The target is a barstar (barnase inhibitor) domain-containing protein, with this sequence: MENDPVSFDLAVLAMEESADPATARAMFERCAFGRHDEGELDERVAGFYERLRSRFPDRPPHAVDLPWMSTPLAVGIDHVIMNLSFSSRSDAALRAIEELAGEFRLVIWDPQSQEAFLPAV

The starting binder is a 119-residue nanobody: ELQLVESGGGLVQAGGSLTVSCAASGDISLLGPMGWSRQAPGKERELVAEITRSGRANYADTVKGRFTISRDNAKNTLYLQMNSLKPEDTAMYYCAAKRAGRTGPFEHWGQGTQVTVSG

In silico complex, binder last:
Amino acid sequence: MENDPVSFDLAVLAMEESADPATARAMFERCAFGRHDEGELDERVAGFYERLRSRFPDRPPHAVDLPWMSTPLAVGIDHVIMNLSFSSRSDAALRAIEELAGEFRLVIWDPQSQEAFLPAV
Amino acid sequence: ELQLVESGGGLVQAGGSLTVSCAASGDISLLGPMGWSRQAPGKERELVAEITRSGRANYADTVKGRFTISRDNAKNTLYLQMNSLKPEDTAMYYCAAKRAGRTGPFEHWGQGTQVTVSG
């Protein structure tokens, strides 16, 4: 049957300095308290989201073979949280996420392994 | 599709050193943990070392202090430096990987490179 969870989270974060794991974790966990920073949507986050959803729509009606297991994506002023299928239908989206995060200089946070990294351009 | 290709295996005398490498190519997007496992003839495959994308390493007790795992994310290459080699280290060494977000066992494997320690 299924081996593990059917989905997993990744986040992109508009961090101001480095891919420090403690800071990335704190940014990610802030949503767990139902509170988000007030302010303007970061332009890098906005650009990432618009480019990503143009290839992988996150609003109904859409096909069930898209990668998202939770829609729409959770977009805050400094982050996007993406819930993805474990299946191979996420493969193209994973390529896009890494590519766009590098392009927009956004840090990828992997809450499963507790790692943060900034993809190469 | 992701490809993992090991190289650098060979014959070495006991007490010697050897580095094996693993080049990742193809669909290399969001590679997370990588590692080395080994299998000697007639034995089960065993984890030797693993390393996260950020560089946190973990080792089997049988190799601690002698082996060093490292990776170069810019080159998508994984390394295992093996020092103070013993005949018991003789095995086929396999590169393994899984993508970020995954838990559980490694999902992708290479074909292996043979390391033979004589003496």

The target site combines a helical stretch (D91, A92, L94, R95, E98), strand residues (F8, I108, D110, E115, F117) and nearby loops (F86, Q112, P119), mixing charges with hydrophobic side chains. Numbering is sequential along each chain and follows no antibody scheme.

All structures and binding changes here are computational predictions, not observations. Each step mutates the template, meaning the best design so far.

Step 1 assesses I28->V in CDR1; the binder is predicted to outperform the starting design and becomes the template. I28 only grazes target E98, and the smaller valine makes no lasting contact. Elsewhere, binder A100 settles against target F117, while binder R53 loses its salt bridge to target E98. These mixed changes do not clearly explain the gain.

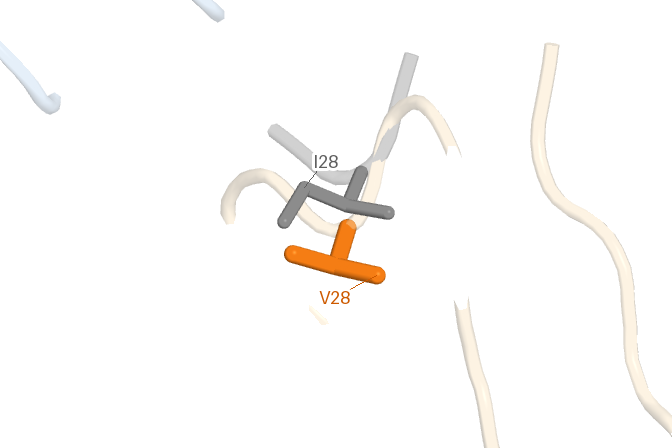
I28->V is shown with the old side chain gray and the new one orange; target residues, blue in close-ups, are too distant to draw here. In every panel, a dashed line is a polar contact in that particular model; the discussion ignores those that don't recur across predictions.

In step 2, L30->F renders the modelled binder far less sticky toward the target. L30, in CDR1, nestles against target L94, E98 and F117, and its replacement leaves no reliable binding pose. Phenylalanine is also hydrophobic, so its larger, flat ring is the likely problem.

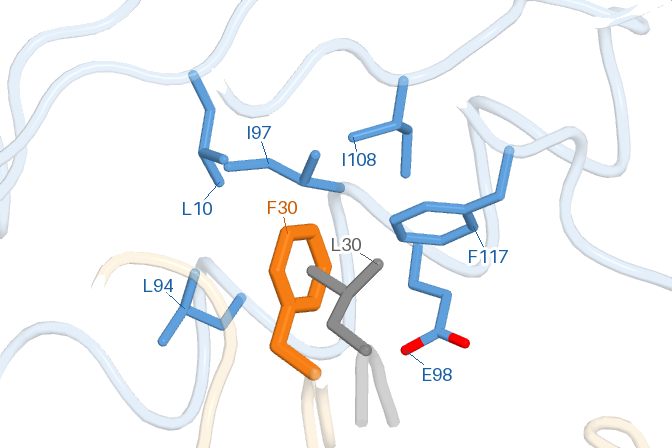
L30->F is shown with target L94, E98, I108 and F117.

Step 3's R53->W + A100->F variant shows much poorer predicted binding. In the template, R53 (CDR2) rests on target F117, and A100 (CDR3) on target D110 and F117. The variant cannot be placed confidently. The big rings may crowd this surface, but neither mutation can be blamed alone.

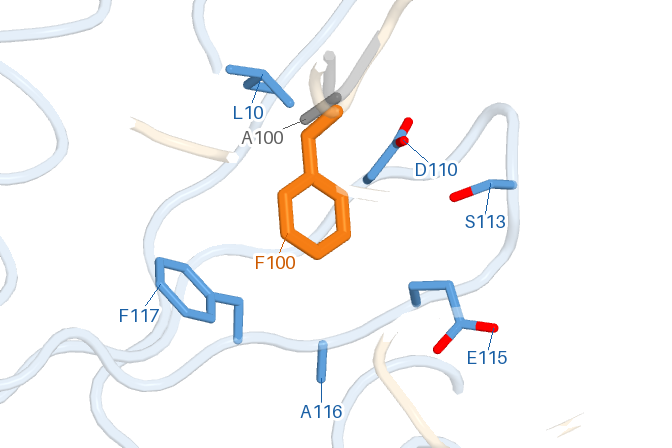
A100->F is shown with target L10, D110, E115 and F117.

Carrying R102->P + T103->Y in step 4, the computed complex appears far less stable than the template's. In CDR3, R102 lies against target F86 and hydrogen-bonds to its backbone, while T103 touches target Q112. Proline cannot donate that bond and tyrosine needs more room, so either could explain why no dependable pose emerges.

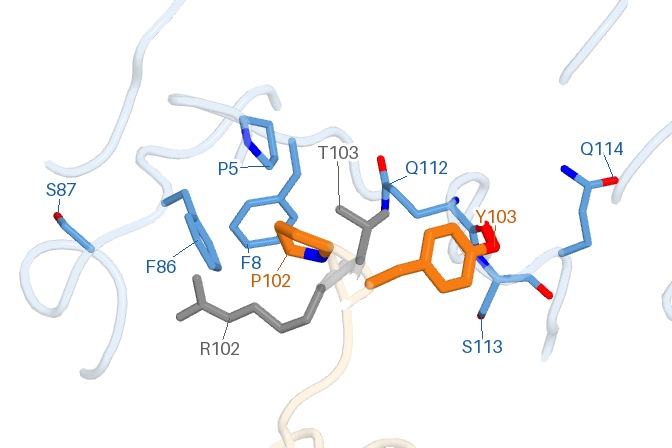
R102->P + T103->Y is shown with target F8, F86 and Q112.

For G32->S + A100->V in step 5, the model expects binding to hold, and the template is kept. Binder G32 brushes target F117, whereas serine finds no steady partner. V100 keeps contact with target F117 and trades target D110 for L10, and binder R53 regains its salt bridge. A modest increase in size at position 100 seems tolerable.

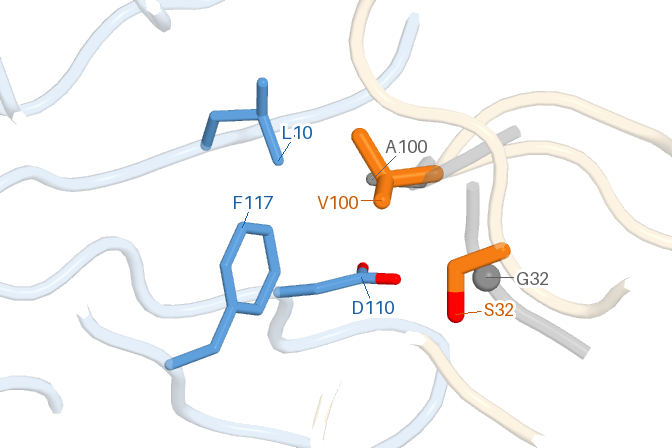
G32->S + A100->V is shown with target L10, D110 and F117.

Step 6's G101->L variant has sharply reduced predicted binding. G101, in CDR3, makes a backbone hydrogen bond to target D110; with leucine, the binder's placement is uncertain. Glycine fits tight spaces and permits unusual backbone angles, and this loop may need either property.

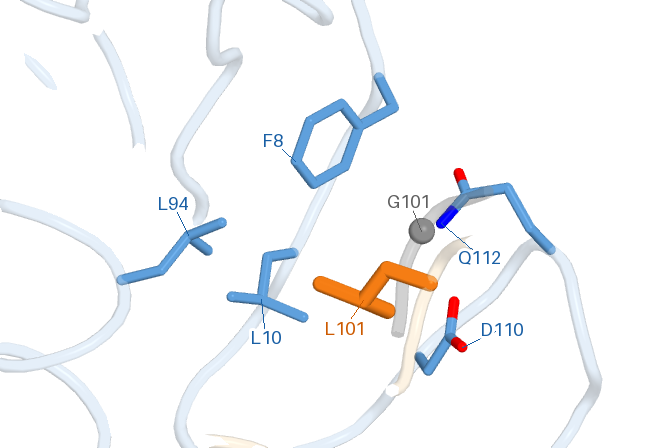
G101->L is shown with target F8, L10, D110 and Q112.

Step 7 assesses T52->R + G101->Q; the binder is predicted to underperform the template badly. T52, in CDR2, touches and hydrogen-bonds to target E115. Arginine would complement that charge, yet no convincing pose forms. Given step 6, losing G101 could suffice, so the arginine's effect remains unknown.

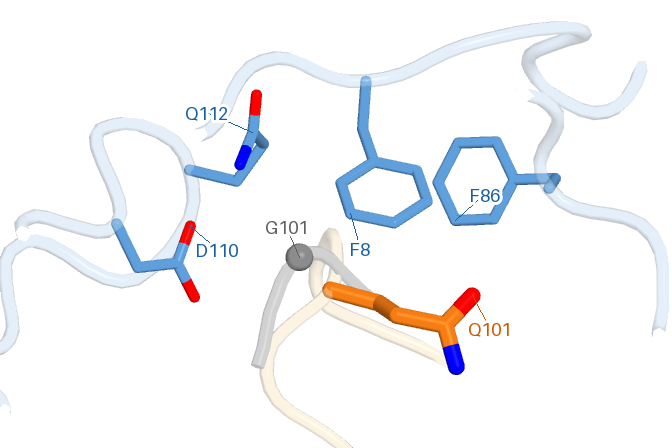
G101->Q is shown with target F8, F86, D110 and Q112.

In step 8, S29->P + R99->K makes the modelled binder stickier, and both mutations enter the template. S29 leans on target R95, whereas P29 sits against target D91 and L94 and may stiffen CDR1. In CDR3, R99 merely skims target L94, but K99 forms a salt bridge with target D91. Binder R53 recovers its bridge to target E98, while binder D27 loses its packing and bridge with target R95, and binder R56 its hydrogen bond to the backbone of target S113. Either mutation could drive the gain.

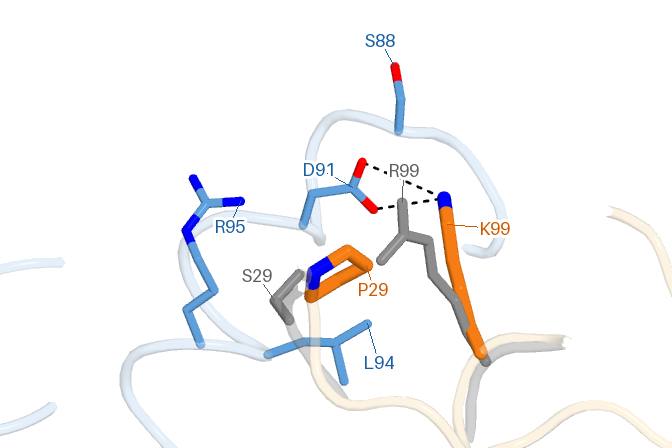
S29->P + R99->K is shown with target S88, D91, L94 and R95, the old binder laid onto the new pose.

Step 9's V28->R + R53->H variant shows poorer predicted binding. V28 scarcely reaches target R95, while R28 forms a salt bridge with target E98. H53 stays against target F117 but lacks the bridge R53 makes to that same glutamate. Supplying the charge from another loop apparently does not compensate.

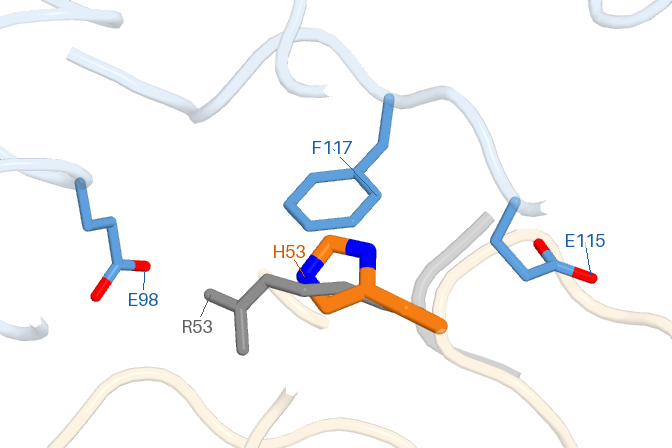
R53->H is shown with target E98, E115 and F117.

With V28->T + R102->P in step 10, the computed complex appears much less stable than the template's. Threonine, like valine, only grazes target R95. P102 contacts target F8 and F86 but loses the hydrogen bond to the F86 backbone. As in step 4, proline is a suspect, although neither step isolates it.

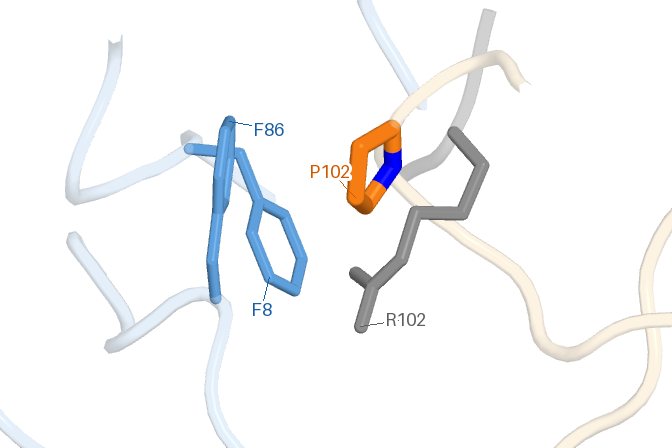
R102->P is shown with target F8 and F86.

For T52->I + K99->L in step 11, the model expects binding to fall steeply. T52 hydrogen-bonds to target E115, and K99 pairs with target D91. Their hydrocarbon replacements can do neither, which may leave those acidic groups unsatisfied and explain the lack of a reliable pose.

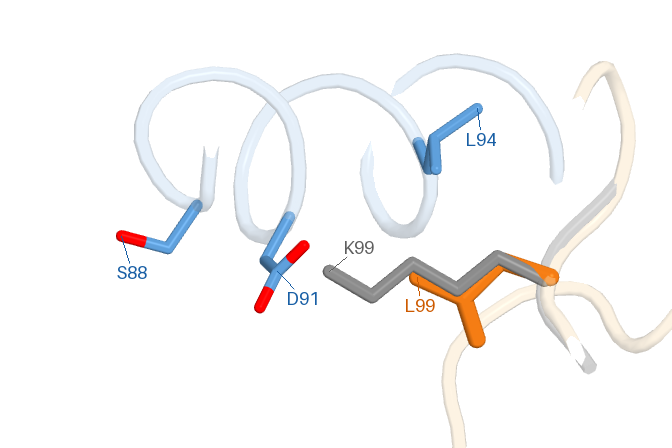
K99->L is shown with target S88, D91 and L94.

Step 12's D27->W + A100->R variant has greatly reduced predicted binding. In this template, D27 lightly touches target R95, and A100 lightly touches target F8 and D110. Sparse contact need not mean spare room: both replacements are bulky, perhaps why the variant cannot be placed with confidence.

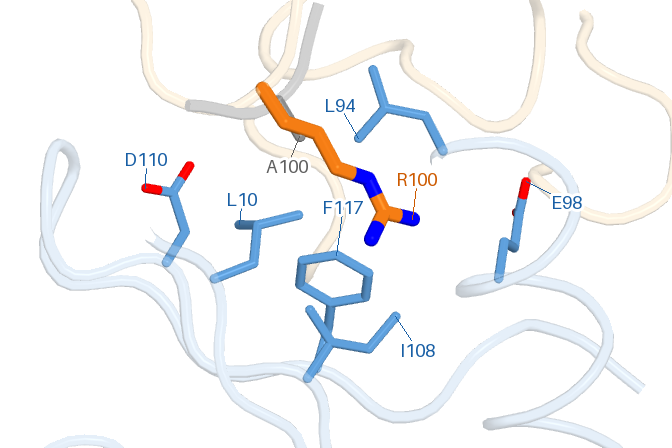
A100->R is shown on the earlier design's pose, with target L94, I108, D110 and F117.

Step 13 assesses L30->R + R53->K; the binder is predicted to trail far behind the template. L30 covers target L94, E98 and F117, while R53 bridges to target E98. Lysine preserves the charge at 53, so putting a charge on leucine's largely hydrophobic patch is the likelier reason that no trustworthy pose remains.

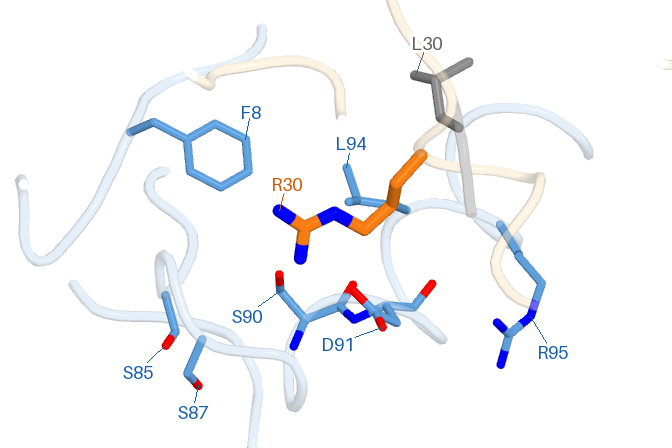
L30->R is shown on the earlier design's pose, with target F8, D91, L94 and R95.

In step 14, R53->Y + G101->N leaves the modelled binder far less sticky. Tyrosine cannot reproduce R53's salt bridge to target E98, and asparagine replaces the glycine bonded to target D110. With the pose uncertain, new contacts cannot be read, but the result resembles the earlier G101 replacements.

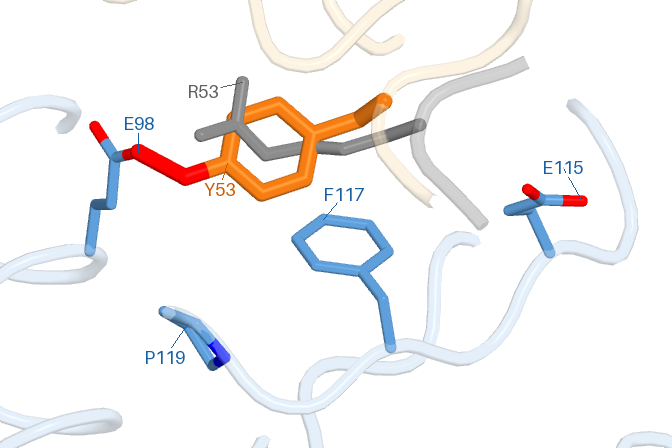
R53->Y is shown with target E98, E115, F117 and P119.

Step 15's L30->Y + K99->T variant shows much poorer predicted binding. Tyrosine puts a ring where leucine meets target L94 and F117, and threonine removes the charge paired with target D91. Either could account for the absence of a settled pose.

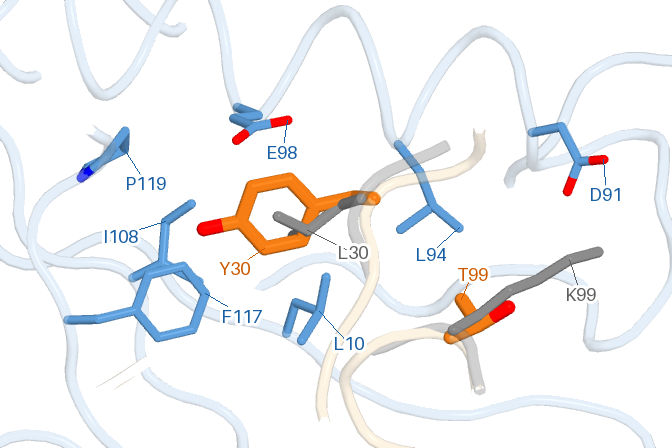
L30->Y + K99->T is shown on the earlier design's pose, with target D91, L94, E98 and F117.

Carrying D27->L + R53->Y in step 16, the computed complex appears far more stable, and this variant becomes the template. Where D27 hardly meets target R95, L27 lies along target D91, A92 and R95, also removing a negative charge near that aspartate. Y53 replaces the salt bridge to target E98 with a hydrogen bond and rests against target E98, F117 and P119. Binder G26 gains a backbone hydrogen bond to target R95, binder L30 reaches target I108, and binder A100 returns to target F117.

Broader packing plausibly explains the gain, with credit belonging to the pair. Because Y53 is accommodated here, G101->N becomes the likelier cause of step 14's loss.

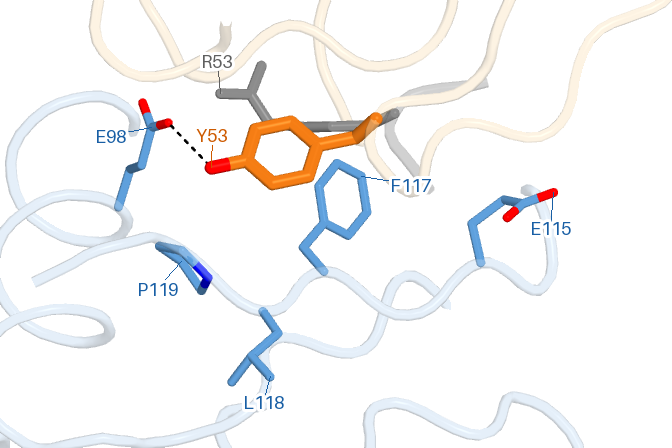
R53->Y is shown with target E98, F117, L118 and P119.

For L30->N + T103->N in step 17, the model expects binding to drop sharply. L30 now contacts target L94, E98, I108 and F117, and T103 touches target Q112. The variant has no reliable pose. Asparagine is close to leucine in size but polar, so it probably suits that patch poorly, though the change at 103 may contribute.

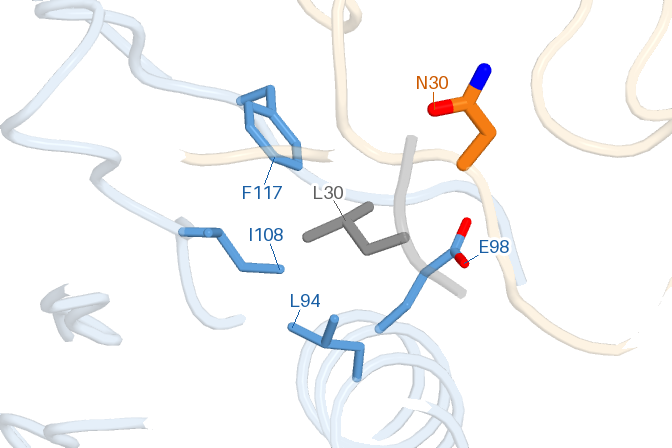
L30->N is shown with target L94, E98, I108 and F117.

The best design comes from step 16, carries D27->L + I28->V + S29->P + R53->Y + R99->K, and is predicted to bind far better than the start, with a confidently modelled interface.

Its sequence is: ELQLVESGGGLVQAGGSLTVSCAASGLVPLLGPMGWSRQAPGKERELVAEITYSGRANYADTVKGRFTISRDNAKNTLYLQMNSLKPEDTAMYYCAAKKAGRTGPFEHWGQGTQVTVSG

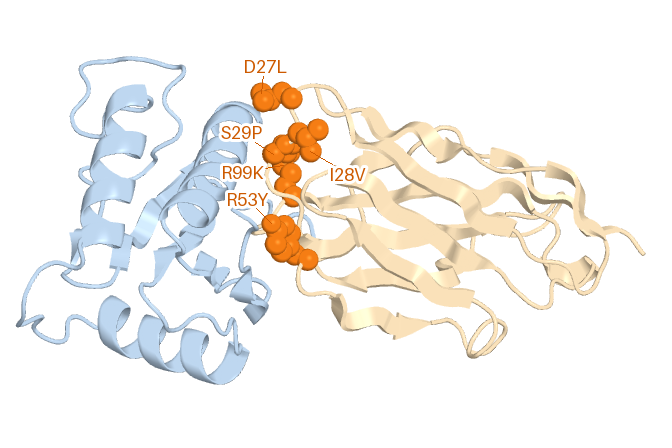
The final complex is shown with the target pale blue, the binder pale orange and the side chains that differ from the start as orange spheres.

For this target, the predictions favor a hydrophobic CDR1: leucine at 27 and proline at 29 against the helix, a small valine at 28, and leucine at 30 on target L94, I108 and F117. In CDR2, they favor threonine at 52 beside target E115, and tyrosine at 53, which offers both a ring for packing and a hydrogen bond to target E98. In CDR3, they favor lysine at 99 for target D91, a small residue at 100, glycine at 101 for target D110, arginine at 102 for the backbone of target F86, and threonine at 103 beside target Q112.

The clearest things to avoid, each tested alone, are phenylalanine at 30 and leucine at 101. Paired mutations also argue, less directly, against polar or charged residues at 30, other replacements for G101, bulk at 100, proline at 102 and losing the positive charge at 99.